# Fitting a nanobody to a Streptomyces DUF3558 protein

This site on a DUF3558 domain-containing protein from Streptomyces posed a problem of mixed chemistry. Aromatic side chains lay among charged groups, polar groups and exposed backbone, so a binder had to cover greasy surface while compensating for the water it stripped from polar atoms.

Target sequence: MRTRTITAAVTGATLLLALVACDPAAEPTTESKPSAPSSSQPAGLTAKKAAAGLADATGVKTLGDPQDNTAGCSQEAAGEKPHANDCSQLITTDTVSIYEFETPKVAAHWVKQMGKQQDWRQVDRFALAFGARDQALTSDERRDELTRALEALVAKE

Starting nanobody (VHH): QVQLQESGGGLVQPGGSLRLSCAASGFSLFDYAMSWVRQAPGEGREWVSSINFMGGRKYYADSVKGRFTIARDNVKNTLYLLMDSLKSDDTAVYYCARLLGKNDFRSWGQGTQVTVSS

Predicted complex (target, then binder):
Amino acid sequence: MRTRTITAAVTGATLLLALVACDPAAEPTTESKPSAPSSSQPAGLTAKKAAAGLADATGVKTLGDPQDNTAGCSQEAAGEKPHANDCSQLITTDTVSIYEFETPKVAAHWVKQMGKQQDWRQVDRFALAFGARDQALTSDERRDELTRALEALVAKE
Amino acid sequence: QVQLQESGGGLVQPGGSLRLSCAASGFSLFDYAMSWVRQAPGEGREWVSSINFMGGRKYYADSVKGRFTIARDNVKNTLYLLMDSLKSDDTAVYYCARLLGKNDFRSWGQGTQVTVSS
Repeated sequence: MRTRTITAAVTGATLLLALVACDPAAEPTTESKPSAPSSSQPAGLTAKKAAAGLADATGVKTLGDPQDNTAGCSQEAAGEKPHANDCSQLITTDTVSIYEFETPKVAAHWVKQMGKQQDWRQVDRFALAFGARDQALTSDERRDELTRALEALVAKE
Repeated sequence: QVQLQESGGGLVQPGGSLRLSCAASGFSLFDYAMSWVRQAPGEGREWVSSINFMGGRKYYADSVKGRFTIARDNVKNTLYLLMDSLKSDDTAVYYCARLLGKNDFRSWGQGTQVTVSS
């Protein structure tokens, strides 16, 4: 594979000069948070945790090459001003894309918009998207299985 | 394996139109912010257009606004650049690229030549 990596300007990327001003979105980062004992209120489910949990629940090691592509659906993660309909996280895998939104209402908005042309399925604040995957890669039966598994993960958290 | 393949370039007269395609494989094009970038002979690469977040936001360089349209085809996993009212200044090799993070362009195709000449 010939992959050329260069830095180029993006529409709206001219806001790079505005980033010199103190950006209120620059929050302090807390690394390594000690895990509470598992008997208490654990941290909420994220798209990253869902990717791991779906793999386990469907009997496979991984859903295939998981990558964090949040910049594809979050203006803030792409270096732009935050937007009300930004995703919170996107984990892209060979099998499915797992979108996490801040609320079920934002998820419902996008599932309605994208469902006109692609197989998008809402589970609470998440959406499973199967665009660009054919039946050999992710069959209808497997899509149902992944959806039910995510429903179960959300119900437990 | 991630691949991007541009096509649709060619020789056109001033005022003509072209439709460039960028076929993506190995990833869901829809999950990424995508861009068109061009490079004229002897010049650096110039950003042309971007499409962000599920195709909802489209951005254009001033030099192409009103003449070029970026689009996606969700079923074919293909990015397009519809070019109208072409001028000699549009002569360049056109590349598609995906954006990973802020100003971090990754994965380029081999490019497609557009030549606007009488």

None of these binders was made or assayed; both the structures and the binding effects were predicted. Numbering runs sequentially along each chain and follows no antibody scheme. Each variant was compared with the parent sequence, meaning the best design up to that point.

## 1. D31E

Introduced into the binder, D31E lowered the predicted affinity. Asp31, in CDR1, had rested against the target's Thr92 and hydrogen-bonded to its Ser97 and Tyr99. With glutamate, no reliable binding geometry emerged. The charge was unchanged, so the extra methylene probably pushed the carboxylate out of register with those hydroxyls.

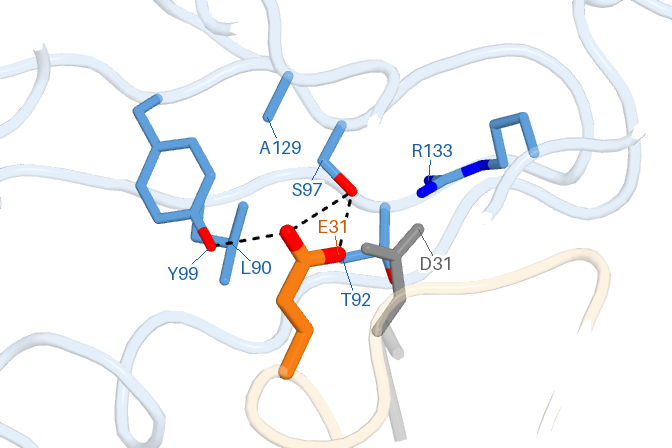
D31E, with the old side chain in gray, the new one in orange, and target residues including Thr92, Ser97, Tyr99 and Arg133 in blue. Each close-up shows one of several predicted models, with close polar atoms joined by dashes; the text counts only contacts that most of the models share.

## 2. S50F

My read on S50F was a loss in predicted affinity. Ser50, in CDR2, had no lasting contact with the target, and the variant could not be placed with confidence. A bulky ring may have crowded the binder's own loops, though the contacts did not show a cause.

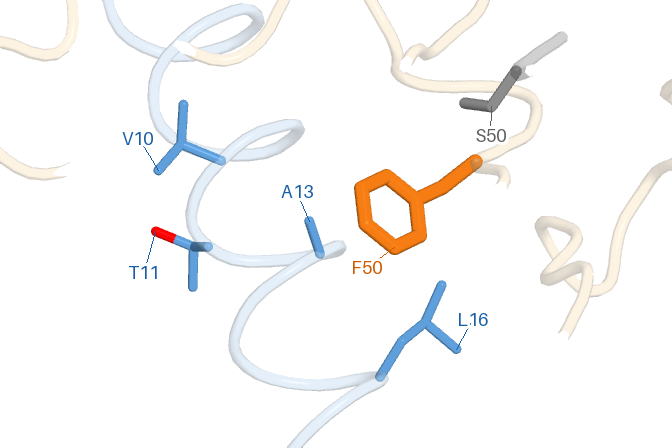
S50F with target residues Val10, Thr11, Ala13 and Leu16.

## 3. S50Q

If S50Q were made, binding would be expected to stay about the same. The binder shifted on the target, but glutamine, like serine, found no regular partner there. Position 50 apparently accepted a flexible polar side chain more readily than a ring. Serine stayed.

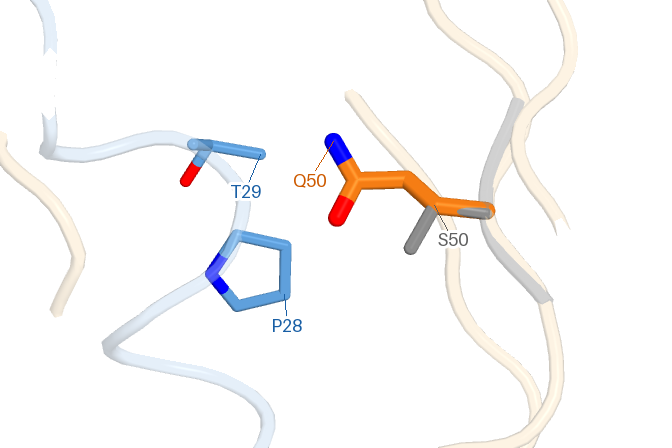
S50Q near target Pro28 and Thr29, with the old binder laid onto the new pose.

## 4. Y59S

With Y59S, modelled binding held roughly steady against the parent sequence. Neither residue at this CDR2 position engaged the target consistently, which may explain the tolerance. The binder moved and its Met54 lost contact with target Tyr99, at no evident cost. Tyr59 was retained.

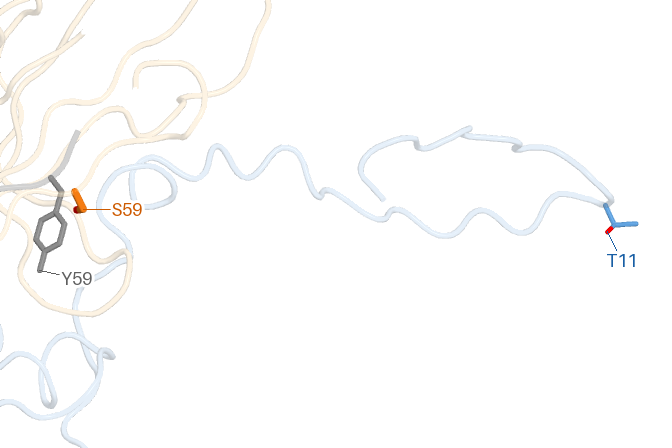
Y59S with target Thr11.

## 5. N52L and F53G

The computed verdict on N52L with F53G was an improved binder. In CDR2, Asn52 had only grazed target Ala71 and Gly72, whereas Leu52 packed against Ala78. Gly53 gave up the phenyl ring's contacts with target Gly72 and Cys73 but kept the backbone hydrogen bond to Gly72.

As the binder resettled, its Met54 also bonded to the Gly72 backbone and its Leu100 met target Asn69, while its Phe30 left target Trp120. Removing the ring may have let the backbones fit more closely, but neither change was tried alone. Both were carried forward.

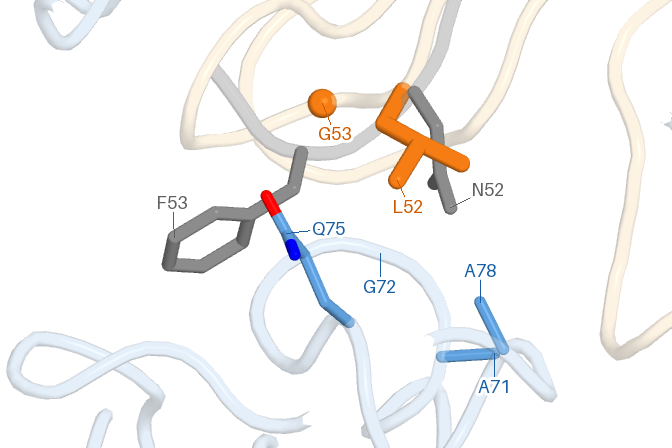
N52L and F53G near target Ala71, Gly72, Gln75 and Ala78, with the old binder laid onto the new pose.

## 6. Y59M

The Y59M variant was predicted to bind less strongly. In the new parent sequence, Tyr59 touched target Val10 and Glu80 and hydrogen-bonded to Glu80. Methionine, which has no hydroxyl, kept none of this. The tyrosine had seemed dispensable in variant 4, but apparently mattered once it had partners.

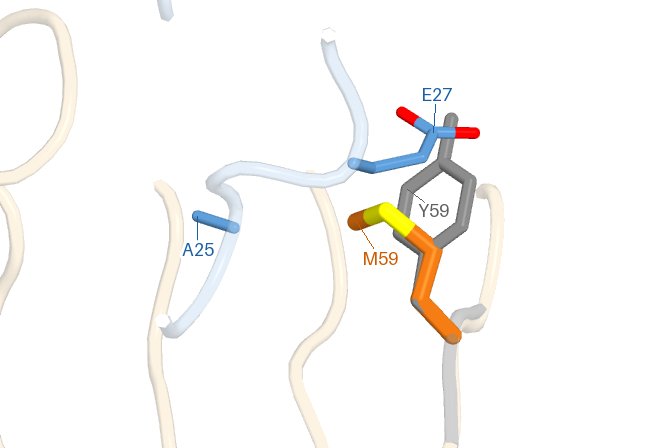
Y59M with target Ala25 and Glu27.

## 7. F30H and L100G

Introduced together, F30H and L100G sharply reduced the predicted affinity. Phe30 in CDR1 had lain against target Met114 and Gln118, and Leu100 in CDR3 against target Gln67 and Asn69. The variant gave no trustworthy complex. Both changes removed hydrophobic surface, a plausible cause, but their shares could not be separated.

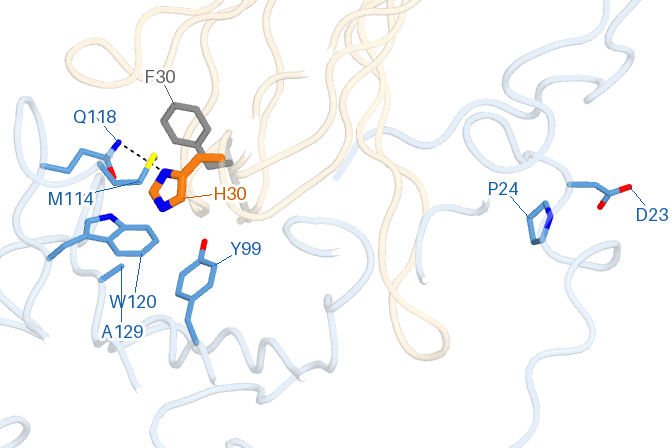
F30H with target residues including Tyr99, Met114, Gln118 and Trp120.

## 8. D31K

I read D31K as a large loss in predicted affinity. Besides bonding to target Ser97 and Tyr99, the binder's Asp31 now formed a salt bridge with target Arg133. Lysine left the binding mode unresolved, probably because it brought a long, positive side chain toward that arginine.

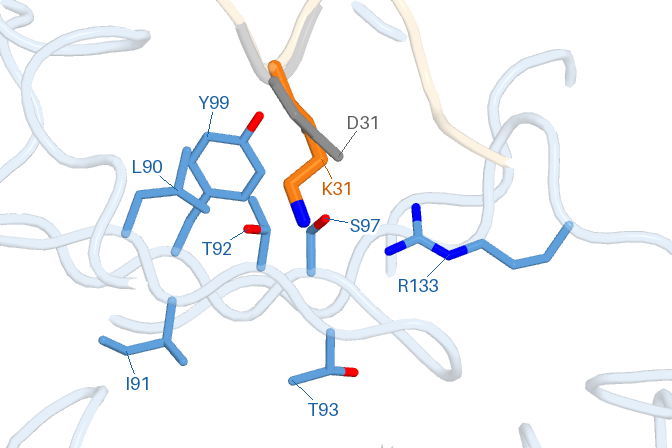
D31K laid onto the earlier design's pose, with target residues including Thr92, Ser97, Tyr99 and Arg133.

## 9. S28T

If S28T were made, binding would be expected to suffer. Ser28 in CDR1 had skimmed the target loop from Gly131 to Arg133. Threonine settled against Ala132 there, but the binder shifted and its Leu100 came away from target Gln67 and Asn69. The added methyl may have bought a local contact at the expense of the overall fit.

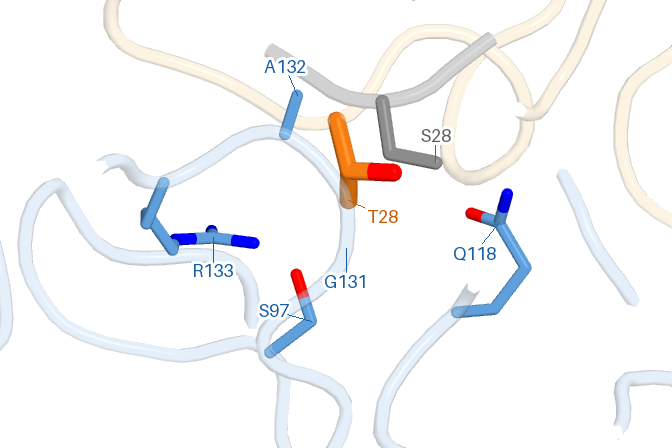
S28T with target Ser97, Gln118, Gly131, Ala132 and Arg133.

## 10. G55S

With G55S, modelled binding improved over the parent sequence. Serine at this CDR2 position only brushed target Trp110, as glycine had. Elsewhere, the binder's Phe30 backbone gained a hydrogen bond to target Tyr99, and its Arg57 gained one to target Gln75. Its Asn74 lost a backbone bond to target Gln118, and its Leu100 lost packing against Gln67 and Asn69.

Serine is less flexible than glycine, so I suspect an indirect effect through loop shape. The change was kept.

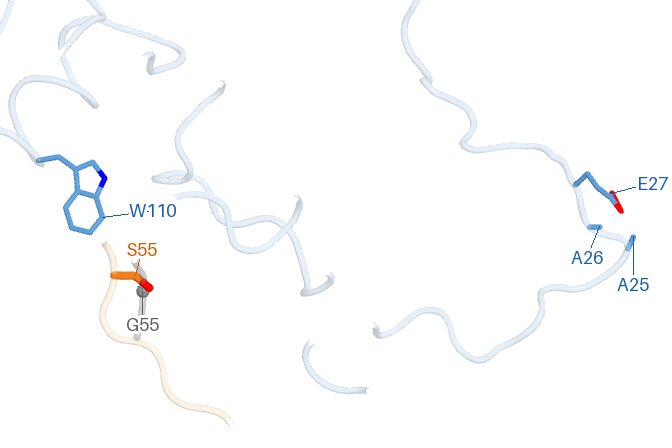
G55S with target Ala25, Ala26, Glu27 and Trp110.

## 11. D31N

For D31N, the computed verdict was a badly impaired binder. Asn31 kept the backbone bond to target Asn69 but turned to Gly131 and Ala132, abandoning Thr92, Ser97, Tyr99 and the Arg133 salt bridge. Asparagine is nearly the size of aspartate but neutral. Together with glutamate and lysine, it suggested that this position needed both negative charge and short reach.

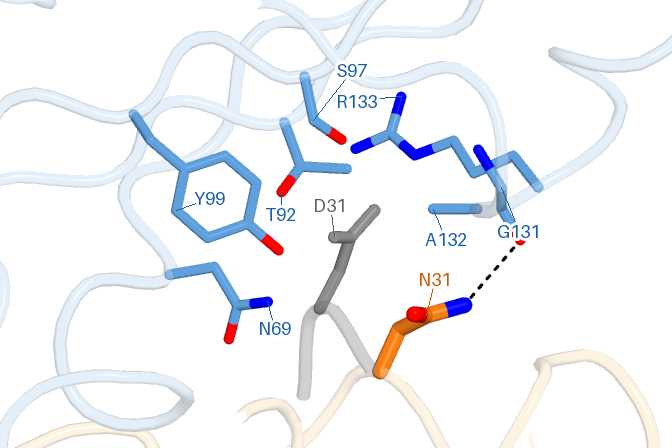
D31N with target residues including Asn69, Ser97, Tyr99, Gly131 and Arg133.

## 12. G53T

The G53T variant was expected to bind less tightly. Threonine kept the backbone bond to target Gly72 and added packing and further hydrogen bonding there. However, the binder's Met54 lost its own Gly72 bond while reaching target Asp86, and its Leu52 and Tyr59 stopped packing against target Gln75 and Glu80, respectively. A branched side chain probably disturbed the close fit of CDR2.

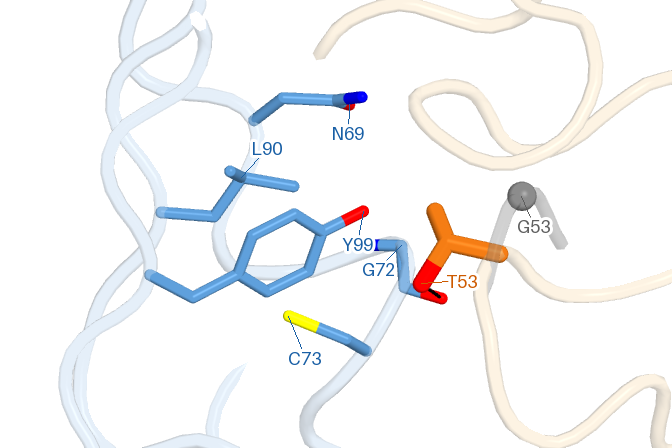
G53T with target Asn69, Gly72, Cys73, Leu90 and Tyr99.

## 13. L99Q

Placed in the binder, L99Q raised the predicted affinity. Leu99 in CDR3 had made only glancing contact with target Asn69 and Ala71. Glutamine hydrogen-bonded to the backbone of target Ala78, which a leucine side chain cannot do, and the repositioned binder gained a salt bridge from its Arg57 to target Asp86. Both interactions plausibly helped, and Gln99 joined the parent sequence.

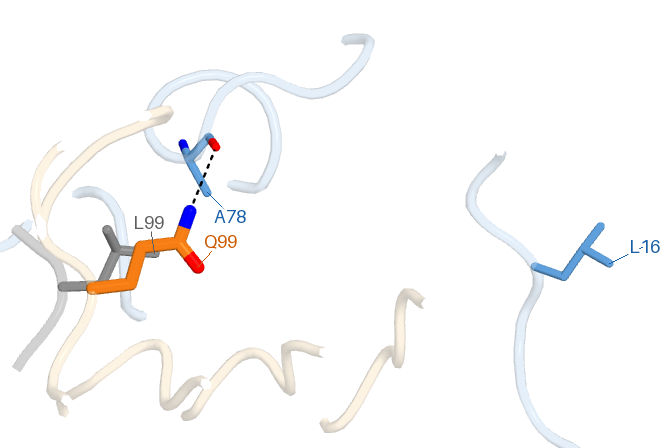
L99Q with target Leu16 and Ala78.

## 14. S28T and A33L

My read on S28T with A33L was a steep drop in predicted affinity. In CDR1, light contacts gave way to packing, Thr28 against target Ala132 and Leu33 against target Ala71. The binder's Leu52 also reached target Gly72, but its Gln99 lost the bond to Ala78. Leucine's bulk may have displaced CDR3, although S28T had already hurt alone and could share the blame.

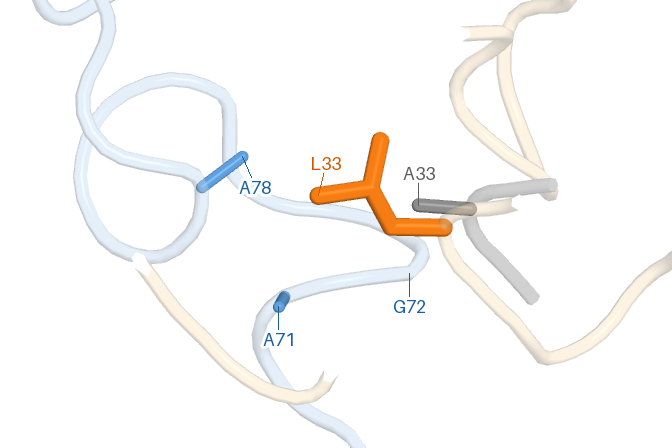
A33L with target Ala71, Gly72 and Ala78.

## 15. Y59I

If Y59I were made, predicted binding would be severely compromised. Isoleucine still touched target Glu80 but could not reproduce tyrosine's hydrogen bond to Gln75. The binder's Arg57 also lost its hold on target His83 and Asp86, suggesting that Tyr59 supported a wider polar network.

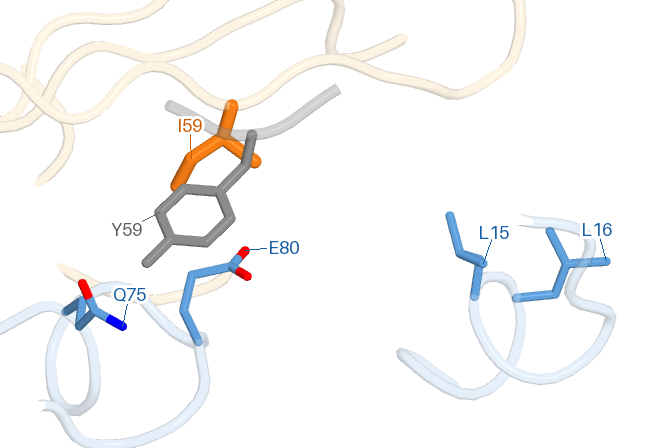
Y59I with target Leu15, Leu16, Gln75 and Glu80.

## 16. F105Q

With F105Q, modelled binding deteriorated greatly. Neither residue at this CDR3 position held a stable target contact, yet the binder moved. Its framework residues Asn74 and Val75 met target Gln118 and Gln117, while its Phe30 and Arg57 lost hydrogen bonds to target Tyr99 and His83, and its Leu52 left Gln75. Phe105 may have braced the loops from within the nanobody.

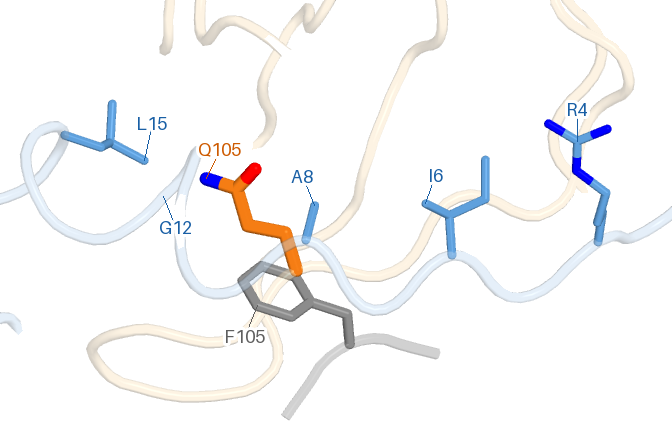
F105Q with target Arg4, Ile6, Ala8, Gly12 and Leu15.

## 17. L100Y

The computed verdict on L100Y was a better binder. Leu100 in CDR3 had lightly touched target Gln67, Asn69, Ala71 and Ala77. Tyrosine did likewise in a shifted complex, also brushing Asp68. Its hydroxyl-bearing ring might suit this largely polar edge, but such faint contacts did not explain the gain. The change was adopted.

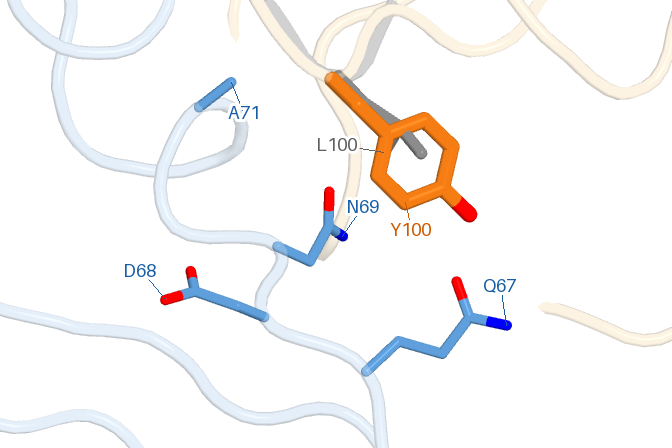
L100Y with target Gln67, Asp68, Asn69 and Ala71.

## 18. F30V

The F30V variant was predicted to bind far less strongly. The binder's Phe30 had packed against target Met114, Gln117 and Gln118, with its backbone bonded to target Tyr99. Valine made only marginal contacts, probably because it was too short to span that surface. New contacts from binder Tyr32 to target Thr92 and from binder Arg57 to target Gln75 did not compensate.

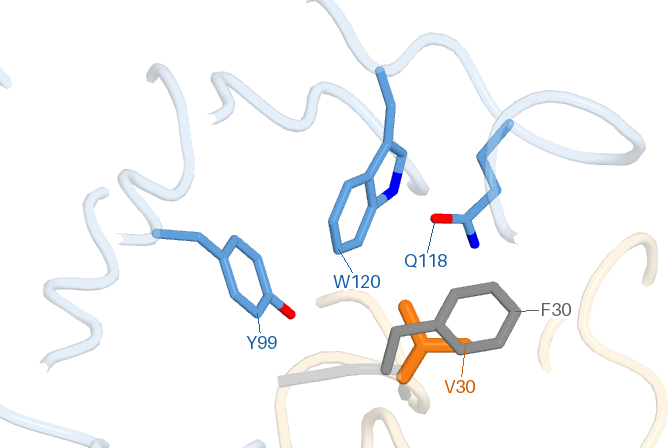
F30V near target Tyr99, Gln118 and Trp120, with the old binder laid onto the new pose.

## What this target wants from a binder

The best design was variant 17, carrying N52L, F53G, G55S, L99Q and L100Y. It was predicted to bind far better than the start, with a confidently modelled interface.

Final sequence: QVQLQESGGGLVQPGGSLRLSCAASGFSLFDYAMSWVRQAPGEGREWVSSILGMSGRKYYADSVKGRFTIARDNVKNTLYLLMDSLKSDDTAVYYCARQYGKNDFRSWGQGTQVTVSS

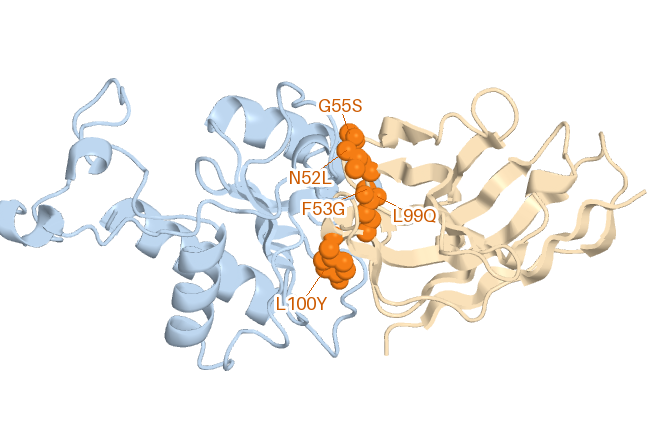
The final complex, with the target in pale blue, the binder in pale orange and the side chains that differ from the start as orange spheres.

In CDR1, the predictions favored a large aromatic at position 30, facing target Met114, and a short acid at 31, facing Ser97, Tyr99 and Arg133.

In CDR2, they favored leucine at 52 paired with glycine at 53, with the backbone bonded to target Gly72, and a small serine at 55. The binder's Met54 lay against target Cys73, Tyr99, Phe101, Trp110 and Trp120, and its Arg57 engaged Gln75, His83 and Asp86, although neither position was varied. Position 59 did best as tyrosine once it reached target Glu80 or Gln75.

In CDR3, they favored a hydrogen-bonding glutamine at 99 for the target's Ala78 backbone, tyrosine at 100, and phenylalanine at 105 despite its lack of steady contact.

The predictions argued against changing the length or charge of Asp31, shrinking Phe30, putting a ring at 50, or adding branched bulk at 28, 53 and possibly 33. Those branched residues gained local packing while contacts elsewhere disappeared, so a new contact was best judged by what happened across the whole interface.